An antibody at this site on the BON domain-containing protein from a Gemmataceae bacterium faces a mixed, largely helical surface. Leucines and tyrosines lie among histidines, arginines and small polar groups, so the binder has to cover hydrophobic side chains while accommodating neighbours that need hydrogen bonds. All structures and outcomes here are computed, not measured.

Target: MTLDTHECRIDPGCQEILDELEARVRNSLGGRLQDFRILRQDGCLILQGRATSYYVKQLAQHHVQACSELPVLANDIEVV

Starting antibody Fv: VH: EVQLVESGGGLVKPGGSLKLSCAASGFTFSSYFMSWVRQTPEKRLEWVAMIEQEGLVQYYPDSVKGRFTISRDNAKNTLYLQMSSLRSEDTAMYYCARDDENFNFDYWGQGTLVTVSA VL: DIQMTQSPASQSASLGESVTITCLASQTIGTSLAWYQQKPGKSPQLLIYAASNLADGVPSRFSGSGSGTKFSFKISSLQAEDFVSYYCQQLYGIPTTFGGGTKLEIK

Numbering runs sequentially along each chain. Binder residues are marked heavy-chain or light-chain, and unmarked residues belong to the target. At the start, CDR-H2 meets Ser28, Leu59, His62 and His63, CDR-H3 reaches Arg32, Tyr55 and Leu59, and CDR-L3 lies along Tyr54, Tyr55, Gln58 and Leu59. Each trial modifies the working design, meaning the best one so far.

## Trial 1: Heavy-chain 59 and light-chain 92

Heavy-chain tyrosine 59 changes to aspartate and light-chain tyrosine 92 to glutamine. The first rests against Leu59 and His62, while the second contacts Tyr54 and shares a backbone hydrogen bond with Tyr55. The pair is predicted to make a far looser binder and is dropped.

The glutamine preserves the old contacts, but the aspartate offers only a hydrogen bond to His62. The pose shifts, and heavy-chain Met50 also leaves Leu59. Uncovering that leucine is a plausible cause, though the two substitutions cannot be separated here.

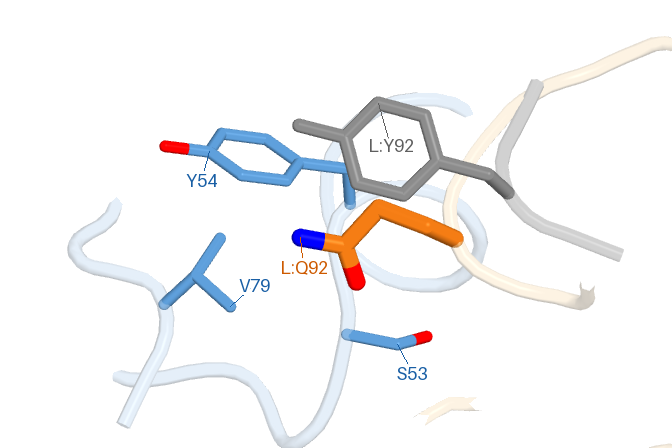
Light-chain tyrosine 92 (gray, old) to glutamine (orange, new), with target Ser53, Tyr54 and Val79 in blue. These views use one predicted model apiece and draw its polar contacts as dashes; the text goes by what most predictions agree on, which may be fewer bonds.

## Trial 2: Light-chain 94

Light-chain isoleucine 94, which touches Tyr55, Gln58 and Leu59 from CDR-L3, changes to valine. The variant roughly keeps its predicted affinity, and isoleucine stays.

Valine no longer reaches Leu59 but retains the other contacts, including a hydrogen bond from its backbone to Gln58. Light-chain Thr96 also meets Tyr55. One carbon fewer seems tolerable while that packing survives.

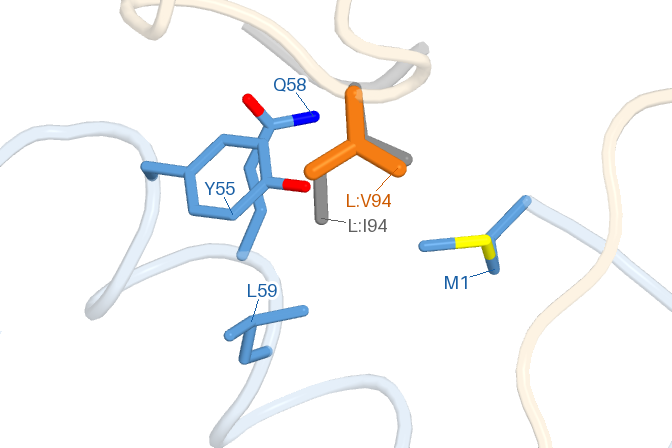
Light-chain isoleucine 94 to valine, beside Tyr55, Gln58 and Leu59.

## Trial 3: Heavy-chain 57

Heavy-chain valine 57, in CDR-H2 against His63, changes to leucine. As modelled, the binder underperforms the working design, so valine stays.

Leucine still touches His63, but the backbone of neighbouring heavy-chain Gln58 loses its hydrogen bond to His62. The longer side chain may nudge the loop away from the helix.

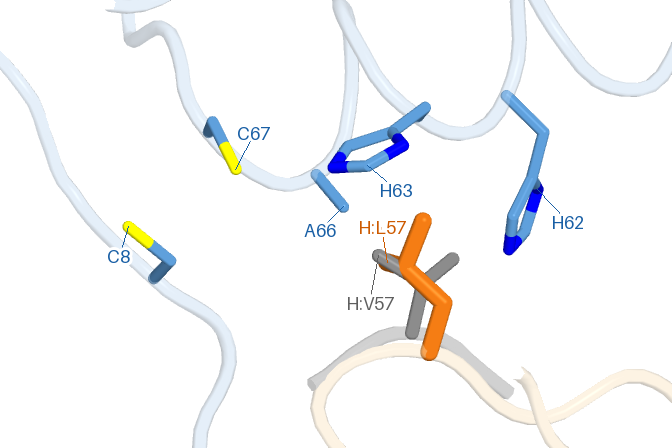
Heavy-chain valine 57 to leucine, near His62, His63 and Ala66.

## Trial 4: Light-chain 92

Light-chain tyrosine 92 changes to histidine. The tyrosine lies against Tyr54 and bonds backbone to backbone with Tyr55. The substitution is expected to make a tighter binder and is carried forward.

Histidine preserves both interactions, while light-chain Leu91 and light-chain Thr96 gain contact with Tyr55. The smaller ring may let CDR-L3 settle closer in this particular design.

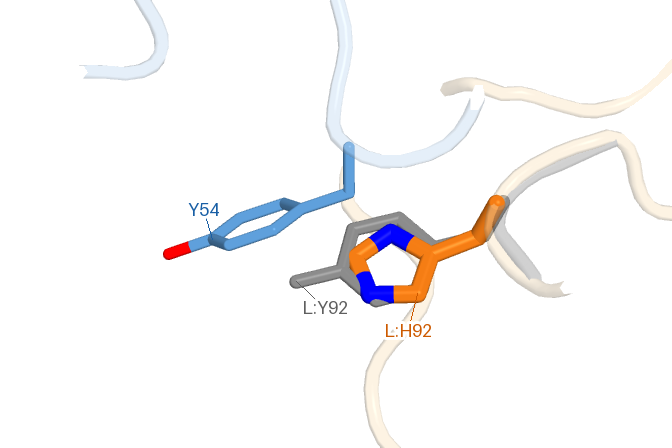
Light-chain tyrosine 92 to histidine, beside Tyr54.

## Trial 5: Heavy-chain 33

Heavy-chain phenylalanine 33, in CDR-H1 and resting on Leu29, changes to leucine. The variant loses much of its predicted affinity and is set aside.

Leucine only grazes Ser28 and Arg32, and the two new light-chain contacts with Tyr55 disappear. Hydrophobicity alone appears insufficient here, perhaps because the position needs the reach of an aromatic ring.

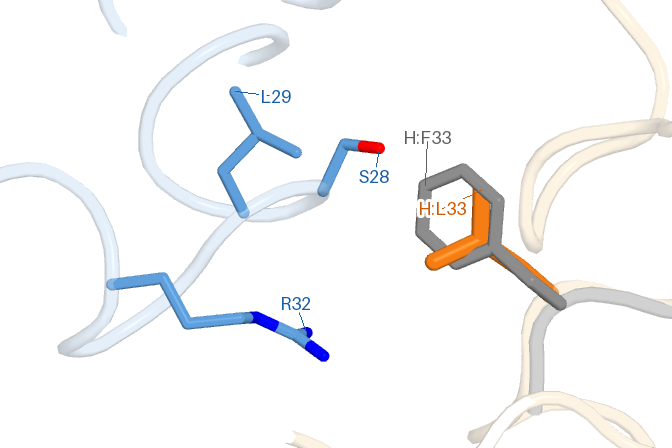
Heavy-chain phenylalanine 33 to leucine, near Ser28, Leu29 and Arg32.

## Trial 6: Heavy-chain 56

Heavy-chain leucine 56, a CDR-H2 residue that scarcely reaches Arg24, changes to tryptophan. In the prediction, this binder outperforms the working design and replaces it.

Tryptophan lies against Arg24, and heavy-chain Tyr59 gains a hydrogen bond to the backbone of Leu59. A broad, electron-rich indole suits arginine's flat, charged group and probably spans a gap that leucine leaves open.

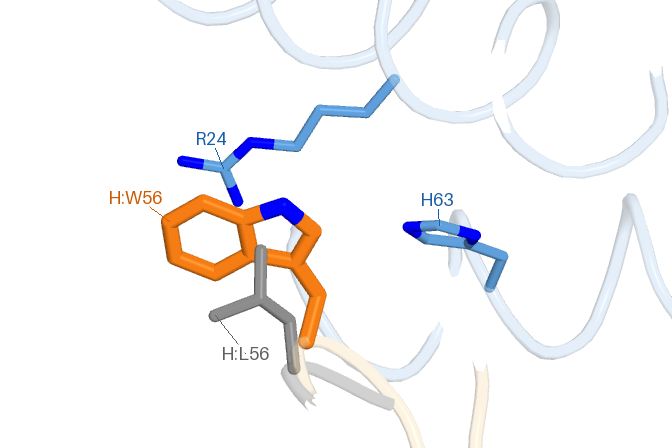
Heavy-chain leucine 56 to tryptophan, with Arg24 and His63.

## Trial 7: Heavy-chain 57

Heavy-chain valine 57 again changes to leucine, now next to the tryptophan. Here the valine touches both His63 and Ala66. The substitution is predicted to make a far looser binder and is dropped.

Leucine holds only His63. Two hydrogen bonds also go, from heavy-chain Gln58 to His62 and from heavy-chain Tyr59 to Leu59. Losses in two backgrounds suggest that compact valine helps seat this stretch of CDR-H2.

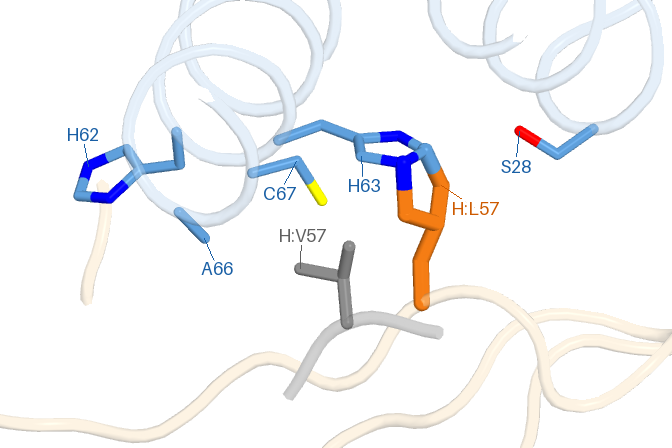
Heavy-chain valine 57 to leucine, with Ser28, His62, His63 and Ala66.

## Trial 8: Heavy-chain 33 and light-chain 93

Heavy-chain phenylalanine 33 changes to tyrosine and light-chain glycine 93 to serine. The phenylalanine contacts Leu29, while the glycine only brushes Tyr55 and Gln58. The variant gains predicted affinity, and both substitutions are kept.

Tyrosine sits against Ser28 and hydrogen-bonds to its backbone. Heavy-chain Glu52 takes over a bond to Ser28 from heavy-chain Gln53, and the new serine remains marginal. Added polar contact around Ser28 could explain the gain, but neither substitution is tested alone.

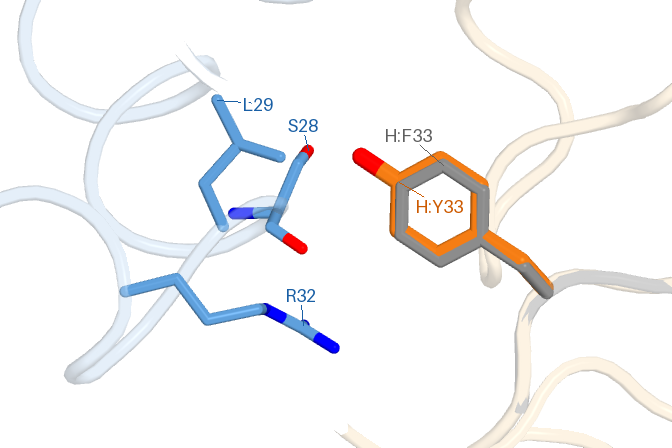
Heavy-chain phenylalanine 33 to tyrosine near Ser28, Leu29 and Arg32, with the old binder laid onto the new pose.

## Trial 9: Heavy-chain 59

Heavy-chain tyrosine 59 changes to asparagine. The tyrosine covers Leu59 and His62 and bonds to the Leu59 backbone. The modelled binder falls far short of the working design and is discarded.

Asparagine hydrogen-bonds to His62 but gives up all the old contacts, and the bonds around Ser28 rearrange. A short amide probably cannot replace a ring that bridges two helical side chains.

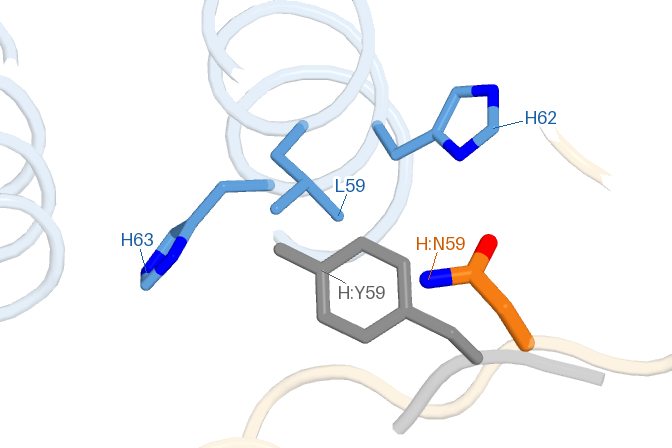
Heavy-chain tyrosine 59 to asparagine, beside Leu59, His62 and His63.

## Trial 10: Light-chain 92

Light-chain histidine 92, touching Tyr54 and bonded to the Tyr55 backbone, returns to tyrosine. The reversal is expected to leave the binder neither tighter nor looser, so histidine stays.

Both interactions persist, and light-chain Ser93 gains a hydrogen bond to Gln58. Histidine's earlier advantage seems to depend on its surroundings, since either ring now serves.

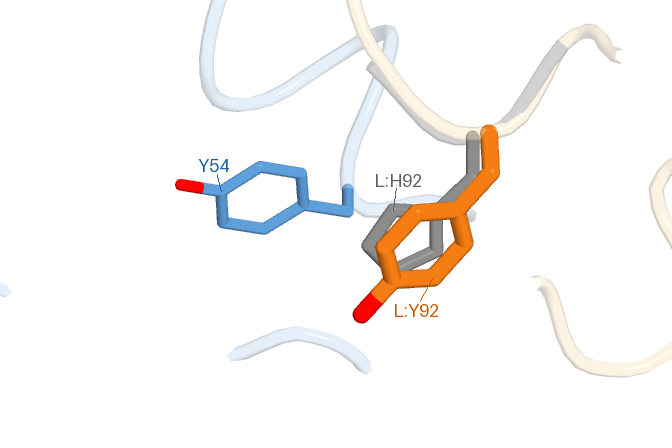
Light-chain histidine 92 to tyrosine, beside Tyr54.

## Trial 11: Heavy-chain 103

Heavy-chain phenylalanine 103, in CDR-H3 among Arg32, Tyr55 and Leu59, changes to tyrosine. The variant suffers a large loss of predicted affinity and is not kept.

Tyrosine retains those contacts, adds Val56 and hydrogen-bonds to Arg32, so its own contacts do not explain the loss. Elsewhere, heavy-chain Met50 leaves Leu59 and heavy-chain Tyr33 loses its packing and backbone bond at Ser28. The extra hydroxyl may be costly to bury or may displace its neighbours.

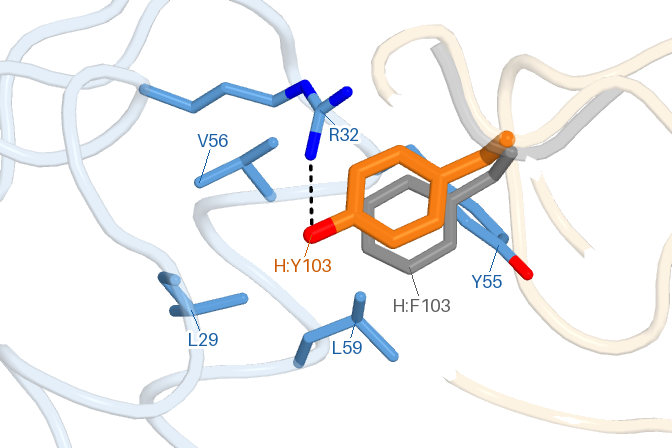
Heavy-chain phenylalanine 103 to tyrosine, among Arg32, Tyr55, Val56 and Leu59.

## Trial 12: Light-chain 94

Light-chain isoleucine 94, against Tyr55, Gln58 and Leu59, changes to glycine. The binder is computed to underperform the working design, which stands.

Glycine keeps only its backbone bond to Gln58. Light-chain Thr96 leaves Tyr55 and heavy-chain Tyr59 loses its bond to Leu59, although light-chain Ser93 picks up Tyr54 and Gln58. Lost packing and a more flexible loop probably outweigh those additions.

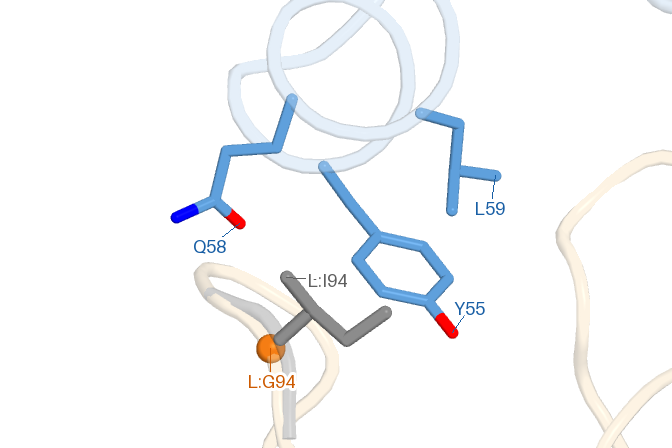
Light-chain isoleucine 94 to glycine, near Tyr55, Gln58 and Leu59.

## Trial 13: Heavy-chain 59

Heavy-chain tyrosine 59, spanning Leu59 and His62, changes to threonine. The substitution is predicted to loosen binding greatly and is dropped.

Threonine still touches His62 but has neither packing nor a hydrogen bond with Leu59. Heavy-chain Tyr33 now reaches Leu59 and His63, apparently without compensating. Contact with His62 alone seems too little for this position.

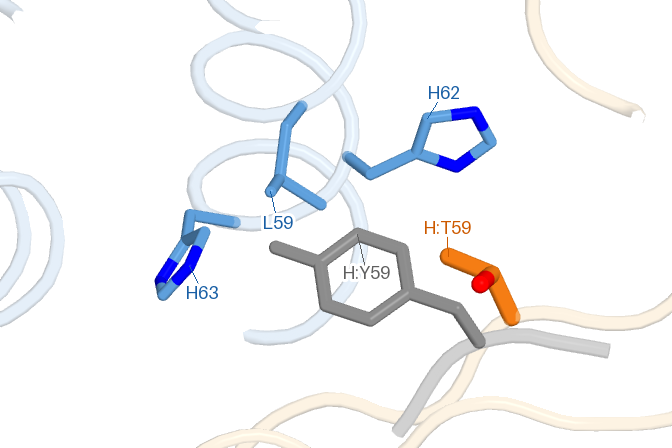
Heavy-chain tyrosine 59 to threonine, with Leu59, His62 and His63.

## Trial 14: Heavy-chain 103

Heavy-chain phenylalanine 103, nestled against Arg32, Tyr55 and Leu59, changes to glutamine. The variant's predicted affinity drops sharply, so phenylalanine stays.

Glutamine finds no lasting contact with the target, and heavy-chain Met50 again leaves Leu59. A flexible polar side chain is probably a poor match for this largely hydrophobic patch.

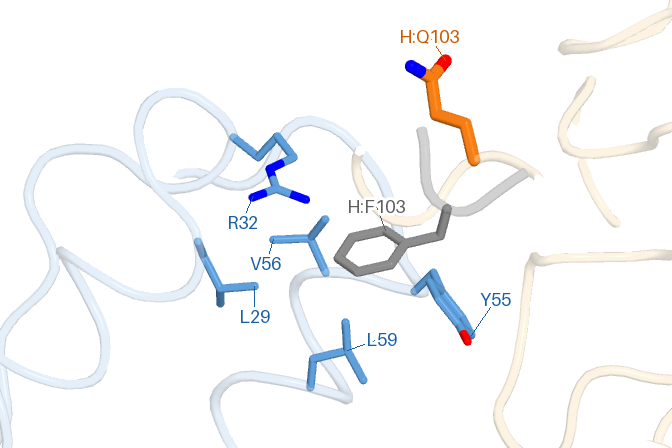
Heavy-chain phenylalanine 103 to glutamine, among Arg32, Tyr55 and Leu59.

## Trial 15: Heavy-chain 33 and 103

Heavy-chain tyrosine 33 changes to methionine and heavy-chain phenylalanine 103 to arginine. The first engages Ser28, and the second Arg32, Tyr55 and Leu59. As modelled, the binder performs far below the working design and is discarded.

Its pose is too uncertain for contacts to be read. Removing two rings and introducing a positive charge near Arg32 could both hurt, but the loss cannot be assigned to either substitution.

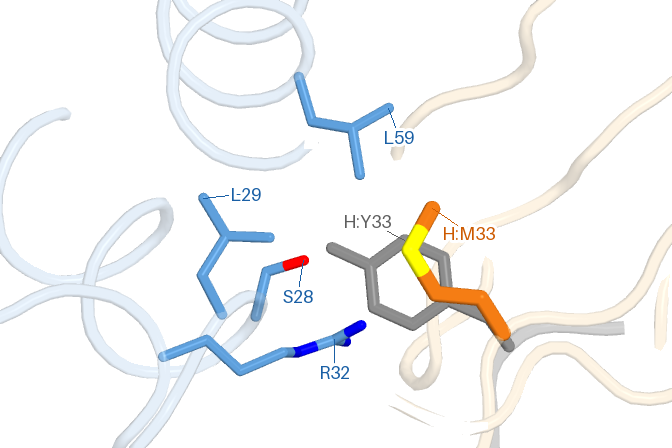
Heavy-chain tyrosine 33 to methionine, with Ser28, Leu29, Arg32 and Leu59.

## Trial 16: Heavy-chain 59

Heavy-chain tyrosine 59, lying over Leu59 and His62, changes to serine. A much looser binder is predicted, and tyrosine stays.

Like aspartate and asparagine, serine hydrogen-bonds to His62 without reaching Leu59. Every replacement tried here loses that leucine, which points to the tyrosine's reach as the feature that matters.

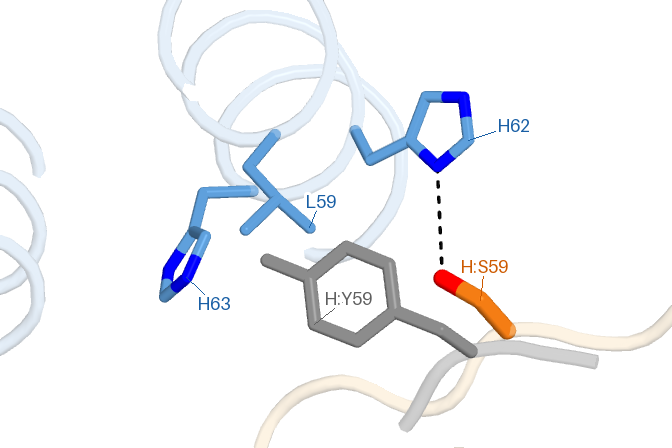
Heavy-chain tyrosine 59 to serine, near Leu59, His62 and His63.

## Trial 17: Light-chain 94

Light-chain isoleucine 94, in contact with Tyr55, Gln58 and Leu59, changes to methionine. The variant holds about the same predicted affinity and is not adopted.

Methionine reproduces all three contacts and the backbone bond to Gln58. Taken with valine and glycine, this suggests that the position needs some hydrophobic bulk but is permissive about shape.

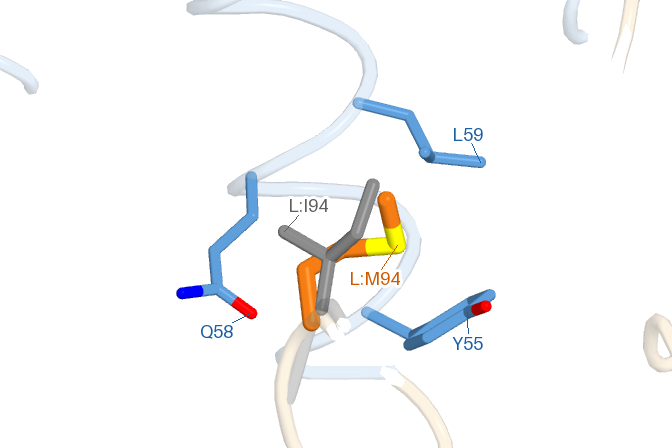
Light-chain isoleucine 94 to methionine, beside Tyr55, Gln58 and Leu59.

## Trial 18: Light-chain 91

Light-chain leucine 91, which leans on Tyr55 from CDR-L3, changes to phenylalanine. The modelled binder performs like the working design, so leucine stays.

Despite its size, phenylalanine only skims Tyr55. Weakening this contact has little apparent cost, so it is probably a minor one.

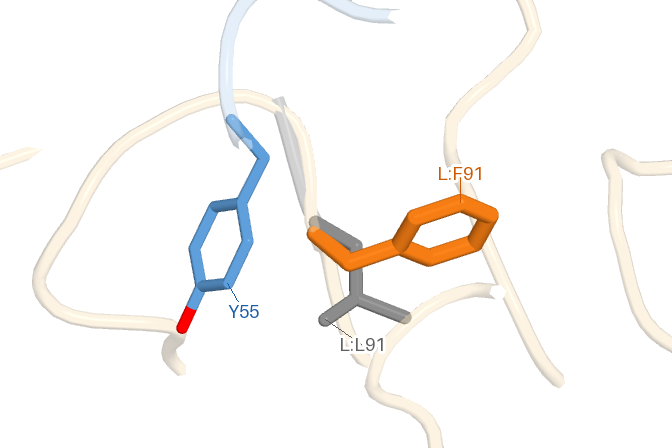
Light-chain leucine 91 to phenylalanine, beside Tyr55.

## The resulting design

The best design is the one from trial 8. It carries heavy-chain phenylalanine 33 to tyrosine, heavy-chain leucine 56 to tryptophan, light-chain tyrosine 92 to histidine and light-chain glycine 93 to serine. It is predicted to bind far better than the start, and its interface is modelled with confidence.

Final sequence: VH: EVQLVESGGGLVKPGGSLKLSCAASGFTFSSYYMSWVRQTPEKRLEWVAMIEQEGWVQYYPDSVKGRFTISRDNAKNTLYLQMSSLRSEDTAMYYCARDDENFNFDYWGQGTLVTVSA VL: DIQMTQSPASQSASLGESVTITCLASQTIGTSLAWYQQKPGKSPQLLIYAASNLADGVPSRFSGSGSGTKFSFKISSLQAEDFVSYYCQQLHSIPTTFGGGTKLEIK

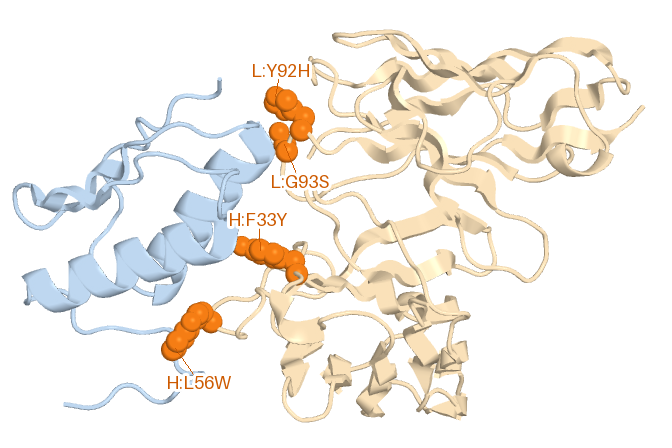
The final complex, with the target pale blue, the binder pale orange and side chains that differ from the start as orange spheres.

## What this target wants

The predictions favor keeping two aromatic residues against Leu59. Heavy-chain Phe103 links it to Arg32 and Tyr55, while heavy-chain Tyr59 links it to His62, with heavy-chain Met50 alongside. They also favor a ring at heavy-chain 33 near Ser28 and Leu29, tryptophan at heavy-chain 56 against Arg24, and compact valine at heavy-chain 57 against His63.

The light chain appears more forgiving. Light-chain 94 needs a hydrophobic side chain, with isoleucine, valine and methionine all serving. Light-chain 92 accepts histidine or tyrosine in the final background, and light-chain 91 accepts leucine or phenylalanine.

The predictions disfavor small polar residues at heavy-chain 59, leucine at heavy-chain 33 or 57, glycine at light-chain 94, and added polarity at heavy-chain 103, even a single hydroxyl. In these models, a new hydrogen bond to His62 or Arg32 does not repay the packing lost around Leu59.